Antibody mutations against a lipoyl-binding domain-containing protein

This site on a lipoyl-binding domain-containing protein from Lentilactobacillus posed a problem of mixed chemistry. Acidic side chains lay among hydrophobic ones across its strands, helices and loops, so a binder had to cover nonpolar surface without stranding charges away from water.

Target sequence: MDKNYYWTEEDKSGVVTIGLTDEGRNELGNITFVSLPKVNDQLTTSDTLLNVEADKAVSDIESPVAGTVVAVNKQAEDNPALLNESAKDKSWIAKIQK

Starting antibody Fv: VH: QVQLVQSGAEVKKPGSSVKVSCKASGYTFTDSRISWVRQAPGQGLEYLGYIYPRNDYTNYNDKFKGRVTITADKSTSTAYMELSSLRSEDTAVYYCARSNARRAEGAFQVWGQGTMVTVSS VL: DVVMTQSPLSLPVTLGQPASISCRSSQSLHLSGIPTELYWFQQRPGQSPRRLIYKVSNRSSGVPDRFSGSGSGTDFTLKISRVEAEDVGVYYCMQKLALPLTFGQGTKLEIK

This is the structural model for those sequences.
Amino acid sequence: MDKNYYWTEEDKSGVVTIGLTDEGRNELGNITFVSLPKVNDQLTTSDTLLNVEADKAVSDIESPVAGTVVAVNKQAEDNPALLNESAKDKSWIAKIQK
Amino acid sequence: QVQLVQSGAEVKKPGSSVKVSCKASGYTFTDSRISWVRQAPGQGLEYLGYIYPRNDYTNYNDKFKGRVTITADKSTSTAYMELSSLRSEDTAVYYCARSNARRAEGAFQVWGQGTMVTVSS
Amino acid sequence: DVVMTQSPLSLPVTLGQPASISCRSSQSLHLSGIPTELYWFQQRPGQSPRRLIYKVSNRSSGVPDRFSGSGSGTDFTLKISRVEAEDVGVYYCMQKLALPLTFGQGTKLEIK
Repeated sequence: MDKNYYWTEEDKSGVVTIGLTDEGRNELGNITFVSLPKVNDQLTTSDTLLNVEADKAVSDIESPVAGTVVAVNKQAEDNPALLNESAKDKSWIAKIQK
Repeated sequence: QVQLVQSGAEVKKPGSSVKVSCKASGYTFTDSRISWVRQAPGQGLEYLGYIYPRNDYTNYNDKFKGRVTITADKSTSTAYMELSSLRSEDTAVYYCARSNARRAEGAFQVWGQGTMVTVSS
Repeated sequence: DVVMTQSPLSLPVTLGQPASISCRSSQSLHLSGIPTELYWFQQRPGQSPRRLIYKVSNRSSGVPDRFSGSGSGTDFTLKISRVEAEDVGVYYCMQKLALPLTFGQGTKLEIK
């Protein structure tokens, strides 16, 4: 688990929103394919959050937090270019309940 | 008991096509990529391509571009690999494999049993 | 394409002795913050490949602890601490960093 790869924002209910940092996007390159977890998946920090194909990498990238997936950015599976954006409201990946 | 069960052996003539099936069970078919890998007799392993059944996204090894087509049927949880314009050097065992997974075990843990395709005149 | 080069290609071993197989990639498999996508497979005669090691050093379920993987960057190693008769077969490394996925040429392990 590498903190420089993901940003996380936790609300008062313990729901963590996760996305890629500029550094994480730079390491992957331009993302052209993504597969996200399902709502209600139970993840550990050794489980995959993001399957990605990008210019620099094809990888199964582990979750930075453990918990239950409560939301995913489903639009990103149809339009992976959203994950290349810096704006967090476009480029977020998933929300996990701790 | 995650399984990938492939169709039976095929004997084909040069210039024809073959379509190999790979039926998945024991997991949600749309959650994982299915990759195709072949092995000529006495030789190593060679990647052909993959499909992601959720949205039919495919990737092909450029070596086979134009000759390989990978498809999926979500209603039967079955992936297919079709290789056209067969040559004698396409004689090989063709494998499907689940090539990514959400759980800690990771990719390429589950393989089909292989399908022998023999191309002879 | 990333070329994966295995050494040795043929590995005769006395039962109970250690074995070591090298795998070198033509480019580094390292990316900061991303687990290195280097895999080891065993193929016993007449069988499908069996994954032994994922992401450099993680043993698959049911793989004996006499198998271990290590390495980084361009250089990776599979070790068998004590070879058993059931270990006969061909061993392949594979990189999953870049498409197309590529395998080493294979190392045939035999009991001498």

All structures and outcomes here were computed predictions, and none was tested experimentally. Binder residues carry HC (heavy chain) or LC (light chain), and numbering is sequential along each chain rather than by an antibody scheme. Each round was built on the running best, initially the starting design.

1. LC S32E changed a CDR-L1 serine whose backbone hydrogen-bonded to target Glu27. The mutation was annotated as neutral for predicted affinity and was not kept. The glutamate's backbone bonded to target Tyr5 instead. Exchanging one backbone bond for another, with no partner for the new charge, probably offered little.

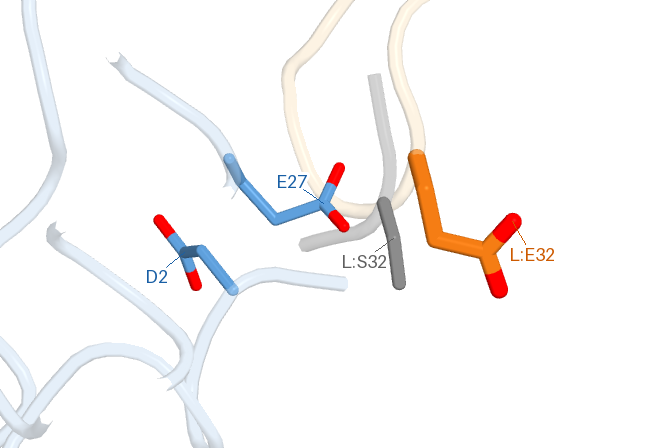
LC S32E is shown near target Asp2 and Glu27, with the old side chain gray, the new one orange and target residues blue. The close-ups each come from a single predicted structure, whose polar contacts are dashed; a bond that most other predictions lack is treated as absent in the text.

2. HC N100Y replaced a CDR-H3 asparagine that hydrogen-bonded to target Asn51. Versus the running best, the variant was predicted to bind about equally well, so the starting design stayed. The tyrosine rested against target Thr48 and Asn51, while HC Arg33 picked up a hydrogen bond to the latter. These gains may have just offset the lost bond.

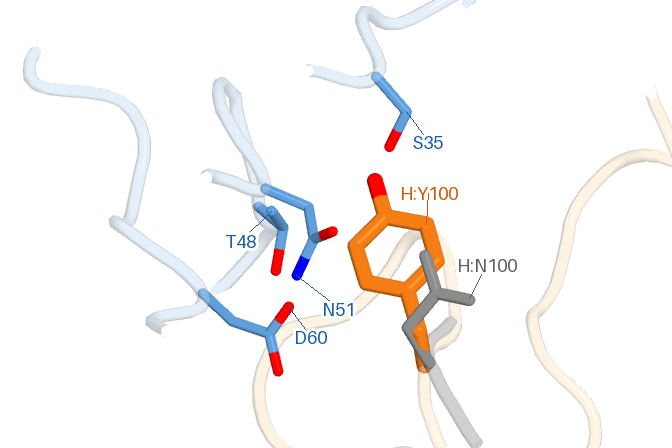
HC N100Y is shown with target Ser35, Thr48, Asn51 and Asp60.

3. HC Y57H/LC G33I altered two loops. In CDR-H2, the tyrosine lay against target Phe33 and Glu53 and hydrogen-bonded to the latter; in CDR-L1, the glycine only grazed target Asp2. The computed verdict was strongly stabilizing for binding, and both mutations entered the running best. The histidine preserved the tyrosine's contacts, while the isoleucine nestled among target Tyr5, Gly24, Glu27 and Leu28. Covering this largely nonpolar helical patch was a plausible source of the gain, but the round did not separate the two mutations.

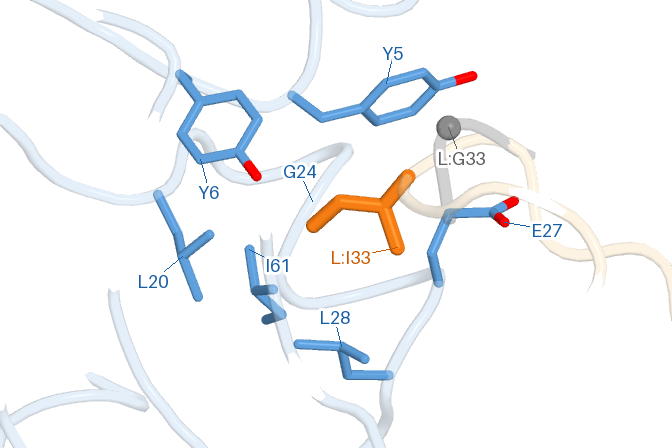
LC G33I is shown with target residues including Tyr5, Gly24, Glu27 and Leu28.

4. HC H57W/R103K replaced the histidine beside target Phe33 and Glu53, along with a CDR-H3 arginine salt-bridged to target Asp47. Predicted affinity was about unchanged, and neither mutation was retained. Tryptophan maintained the packing and the hydrogen bond to target Glu53, and lysine maintained the salt bridge. Each apparently supplied the essential chemistry of its predecessor, though they were assessed only together.

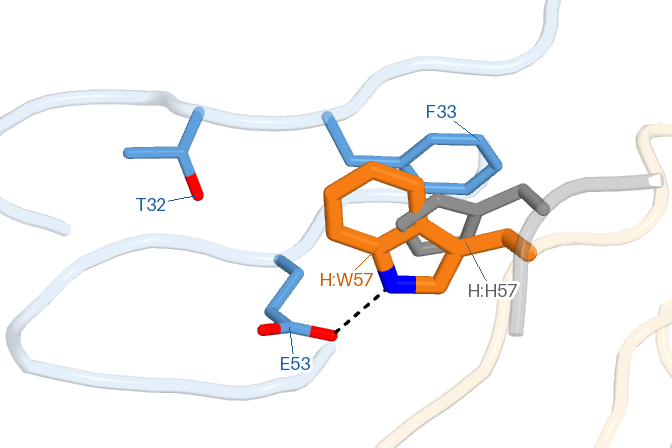
HC H57W is shown beside target Thr32, Phe33 and Glu53.

5. HC R33K exchanged a CDR-H1 arginine that formed a salt bridge with target Asp60. The variant was expected to bind about as well as the running best, and arginine stayed. Lysine hydrogen-bonded to target Asn51 instead, and LC Glu37 gained a bond to target Ser59. This polar network seemed able to rearrange at little cost.

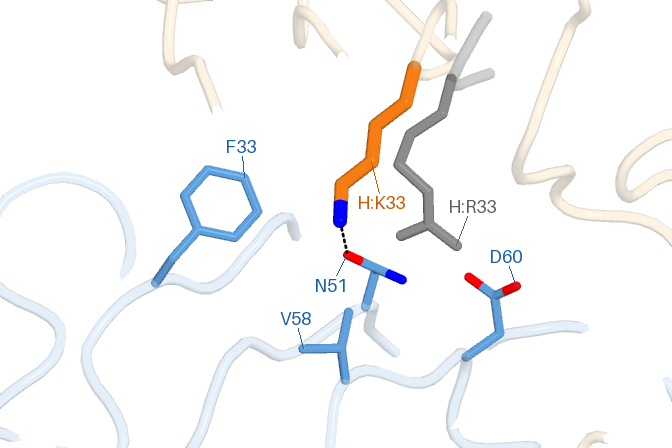
HC R33K is shown with target Phe33, Asn51, Val58 and Asp60.

6. HC N55L changed a CDR-H2 asparagine that leaned on target Phe33. The mutation was predicted to stabilize binding greatly and was carried forward. Leucine kept that contact and also reached target Ser35 and Glu77, while HC Tyr52 lost a hydrogen bond to target Ser35 and gained contact with target Asn51. A nonpolar side chain probably suited the aromatic neighbor better than an amide, which is costly to withdraw from water without a bonding partner.

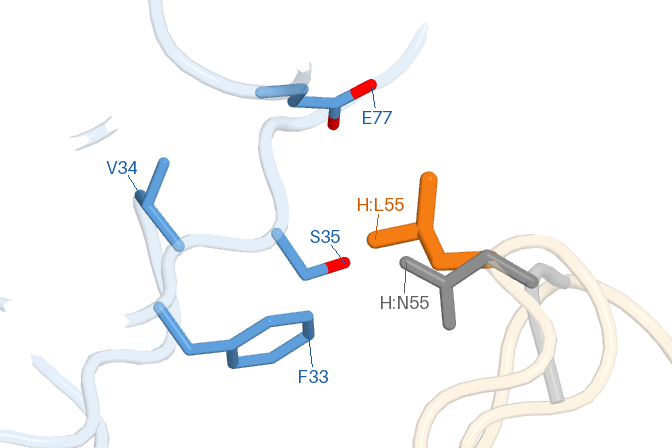
HC N55L is shown with target Phe33, Val34, Ser35 and Glu77.

7. LC I33P replaced the isoleucine that covered target Tyr5, Gly24, Glu27 and Leu28. It was annotated as sharply reducing predicted affinity and was dropped. Proline reached only target Tyr5, and neighboring LC Ser32 lost its packing there and its backbone bond to target Glu27. The compact ring probably left much of the patch uncovered and may also have constrained the loop.

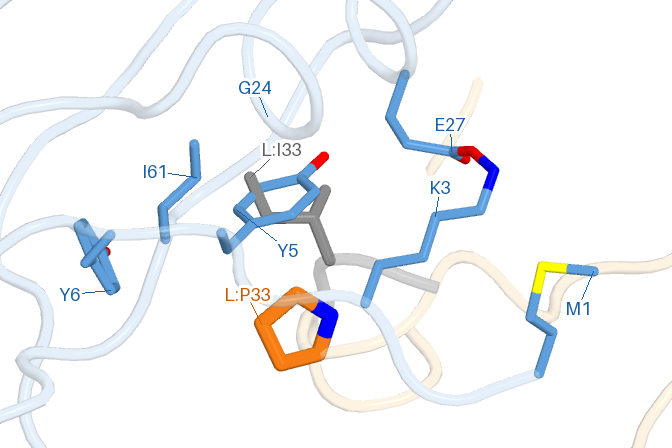
LC I33P is shown with target residues including Tyr5, Gly24 and Glu27.

8. HC R54E reversed a charge in CDR-H2. The arginine had a salt bridge to target Glu77 and hydrogen bonds to target Ser35 and the Leu36 backbone, though it sat near the positive target Lys74. Versus the running best, the variant was predicted to be a far weaker binder and was discarded. Glutamate paired with target Lys38 but made none of the former bonds. The new pairing and relief from repulsion apparently could not repay that loss.

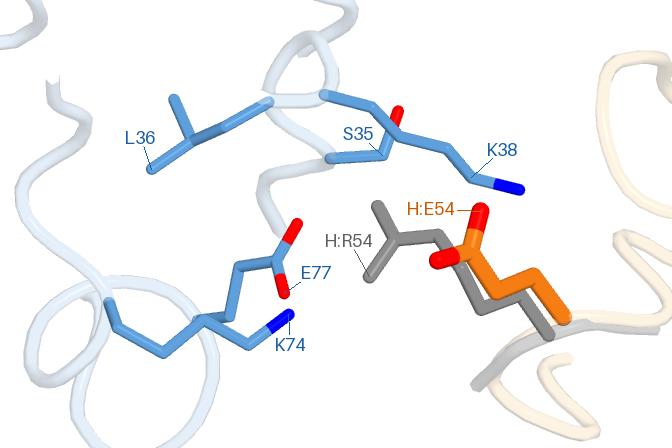
HC R54E is shown with target Ser35, Leu36, Lys38, Lys74 and Glu77.

9. LC I33V shortened by one carbon the isoleucine lying against target Tyr5, Gly24, Glu27 and Leu28. The modelled verdict was strongly destabilizing for binding, so isoleucine remained. Valine still met target Tyr5 and Glu27 but no longer packed against Gly24 or Leu28. Together with the proline result, this suggested that the patch required reach as well as hydrophobicity.

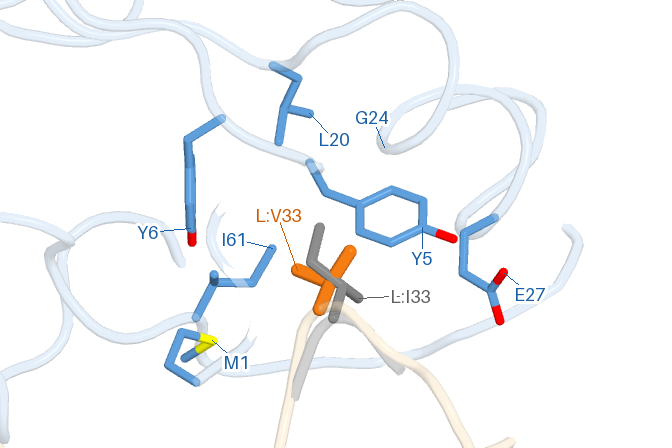
LC I33V is shown with target residues including Tyr5, Leu20, Gly24 and Glu27.

10. HC A101G removed the methyl group of a CDR-H3 alanine that only brushed target Thr48. Predicted affinity fell, and the mutation was set aside. Glycine made the same marginal contact, so its own contacts did not explain the result. A more flexible loop may have contributed, as may the losses of HC Tyr52 packing against target Asn51 and HC Arg54 bonding to target Ser35.

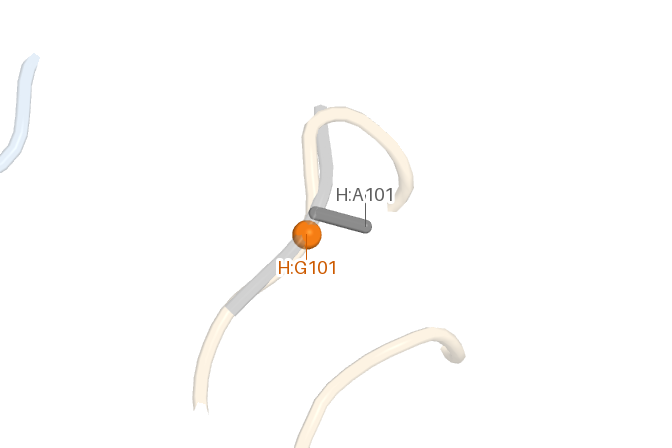
HC A101G is shown with no target residue close enough to be drawn.

11. HC R102N replaced a CDR-H3 arginine that had a salt bridge to target Asp41 and a backbone-to-backbone hydrogen bond with target Thr48. The variant was expected to bind more weakly than the running best and was not kept. Asparagine scarcely met target Thr48, although the HC Ala101 backbone gained a bond to it. Losing a long, positive side chain beside this acidic region was the likely cost.

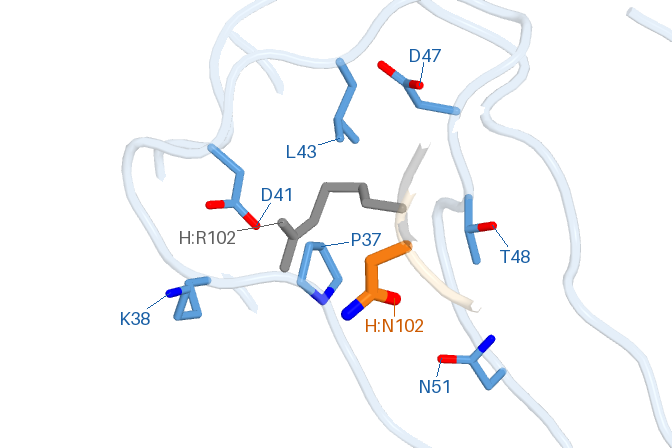
HC R102N is shown with target residues including Pro37, Asp41, Leu43 and Thr48.

12. HC N100Y/R103N changed two CDR-H3 residues. The asparagine had only glancing contact with target Asn51 and Asp60, while the arginine bonded to the target Gln42 backbone and paired with target Asp47. The combination was computed to destabilize binding and was dropped. Tyrosine settled against target Val58 and Asp60, the new asparagine hardly reached target Ser46 and Asp47, and HC Arg33 lost its salt bridge. Rounds 2 and 4 pointed toward the lost charge at HC position 103, but they used earlier designs and R103N was never isolated.

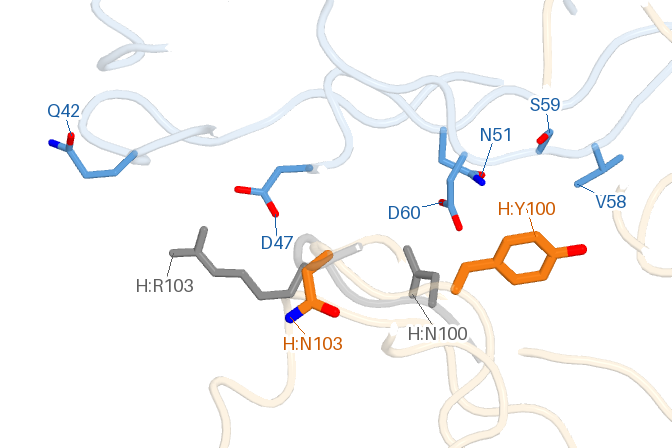
HC N100Y/R103N is shown with target residues including Gln42, Asp47, Val58 and Asp60.

13. LC S32N changed the CDR-L1 serine, which now lay against target Tyr5, hydrogen-bonded to it and made a backbone bond to target Glu27. The prediction was affinity-neutral, and serine stayed. Asparagine kept these contacts and added packing and another hydrogen bond to target Glu27. The extra polar contact may only have repaid the cost of displacing water.

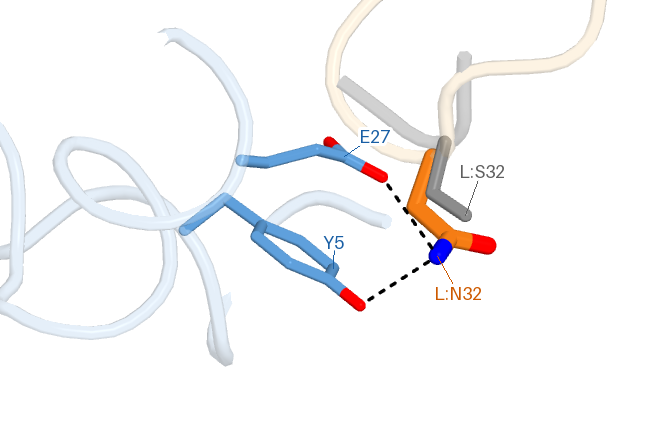
LC S32N is shown beside target Tyr5 and Glu27.

14. HC Y52F removed the hydroxyl from a CDR-H2 tyrosine that contacted target Phe33, Ser35 and Asn51. Versus the running best, the variant was the weaker predicted binder, so tyrosine was retained. Phenylalanine kept only the contact with target Ser35. The tyrosine had no hydrogen bond to the target in the running best, so its hydroxyl may have helped by filling space or positioning the ring.

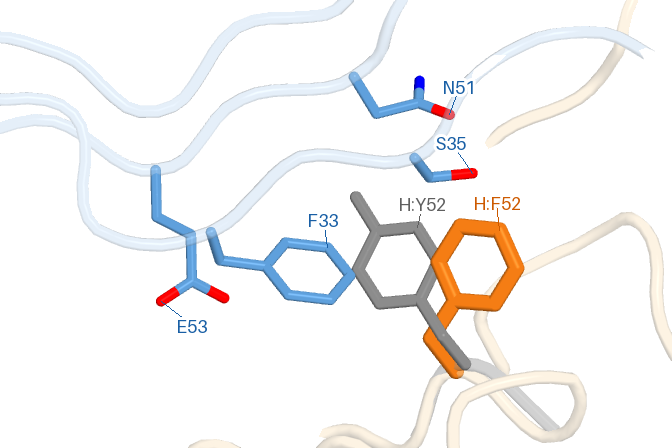
HC Y52F is shown with target Phe33, Ser35, Asn51 and Glu53.

15. HC A101L enlarged the CDR-H3 alanine that lightly touched target Thr48. The computed verdict was stabilizing for binding, and the variant became the running best. Leucine lay against target Asn51 and hydrogen-bonded to it through its backbone. The order of glycine, alanine and leucine suggested that added bulk here helped seat the loop against the target strand.

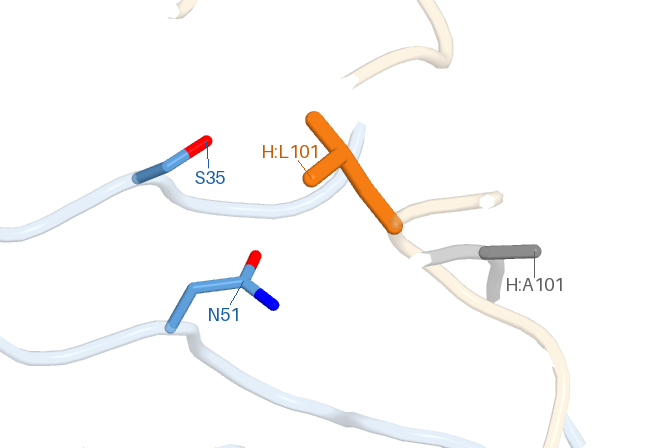
HC A101L is shown beside target Ser35 and Asn51.

The best design overall carried HC N55L/Y57H/A101L and LC G33I. It was predicted to bind far better than the start, with a confidently modelled interface.

Final sequence: VH: QVQLVQSGAEVKKPGSSVKVSCKASGYTFTDSRISWVRQAPGQGLEYLGYIYPRLDHTNYNDKFKGRVTITADKSTSTAYMELSSLRSEDTAVYYCARSNLRRAEGAFQVWGQGTMVTVSS VL: DVVMTQSPLSLPVTLGQPASISCRSSQSLHLSIIPTELYWFQQRPGQSPRRLIYKVSNRSSGVPDRFSGSGSGTDFTLKISRVEAEDVGVYYCMQKLALPLTFGQGTKLEIK

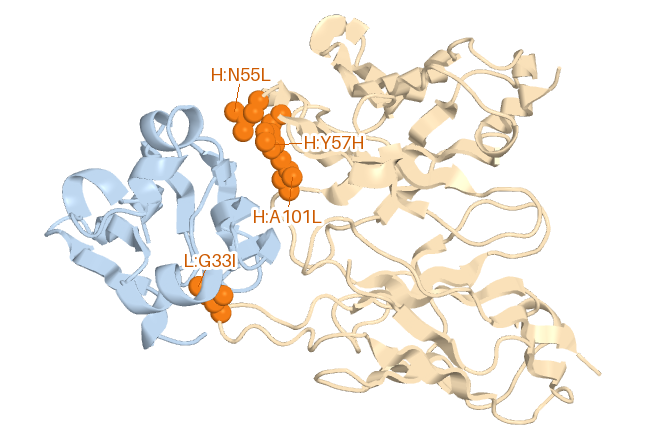
The whole final complex is shown with the target pale blue, the binder pale orange and side chains that differ from the start as orange spheres.

The predictions favored well-fitted hydrophobic side chains at three positions: isoleucine at LC 33 against target Tyr5, Gly24, Glu27 and Leu28; leucine at HC 55 beside target Phe33; and leucine at HC 101 against target Asn51. Tyrosine was preferred to phenylalanine at HC 52. At HC 57, every aromatic residue tried could hydrogen-bond to target Glu53, though none was compared in isolation.

They also favored long, positive side chains facing the target's acids: HC Arg54 at target Glu77, HC Arg102 near target Asp41 and, less certainly, arginine or lysine at HC 103 opposite target Asp47. In the final design, HC Arg102 made packing contacts and hydrogen bonds in place of its salt bridge, so its reach may have mattered as much as its charge.

The substitutions tried singly at LC 32, HC 33 and HC 100 made little predicted difference. The changes to avoid were shortening LC Ile33 or replacing it with proline, reversing the charge at HC 54, placing glycine at HC 101, and trading the CDR-H3 arginines for short, neutral residues.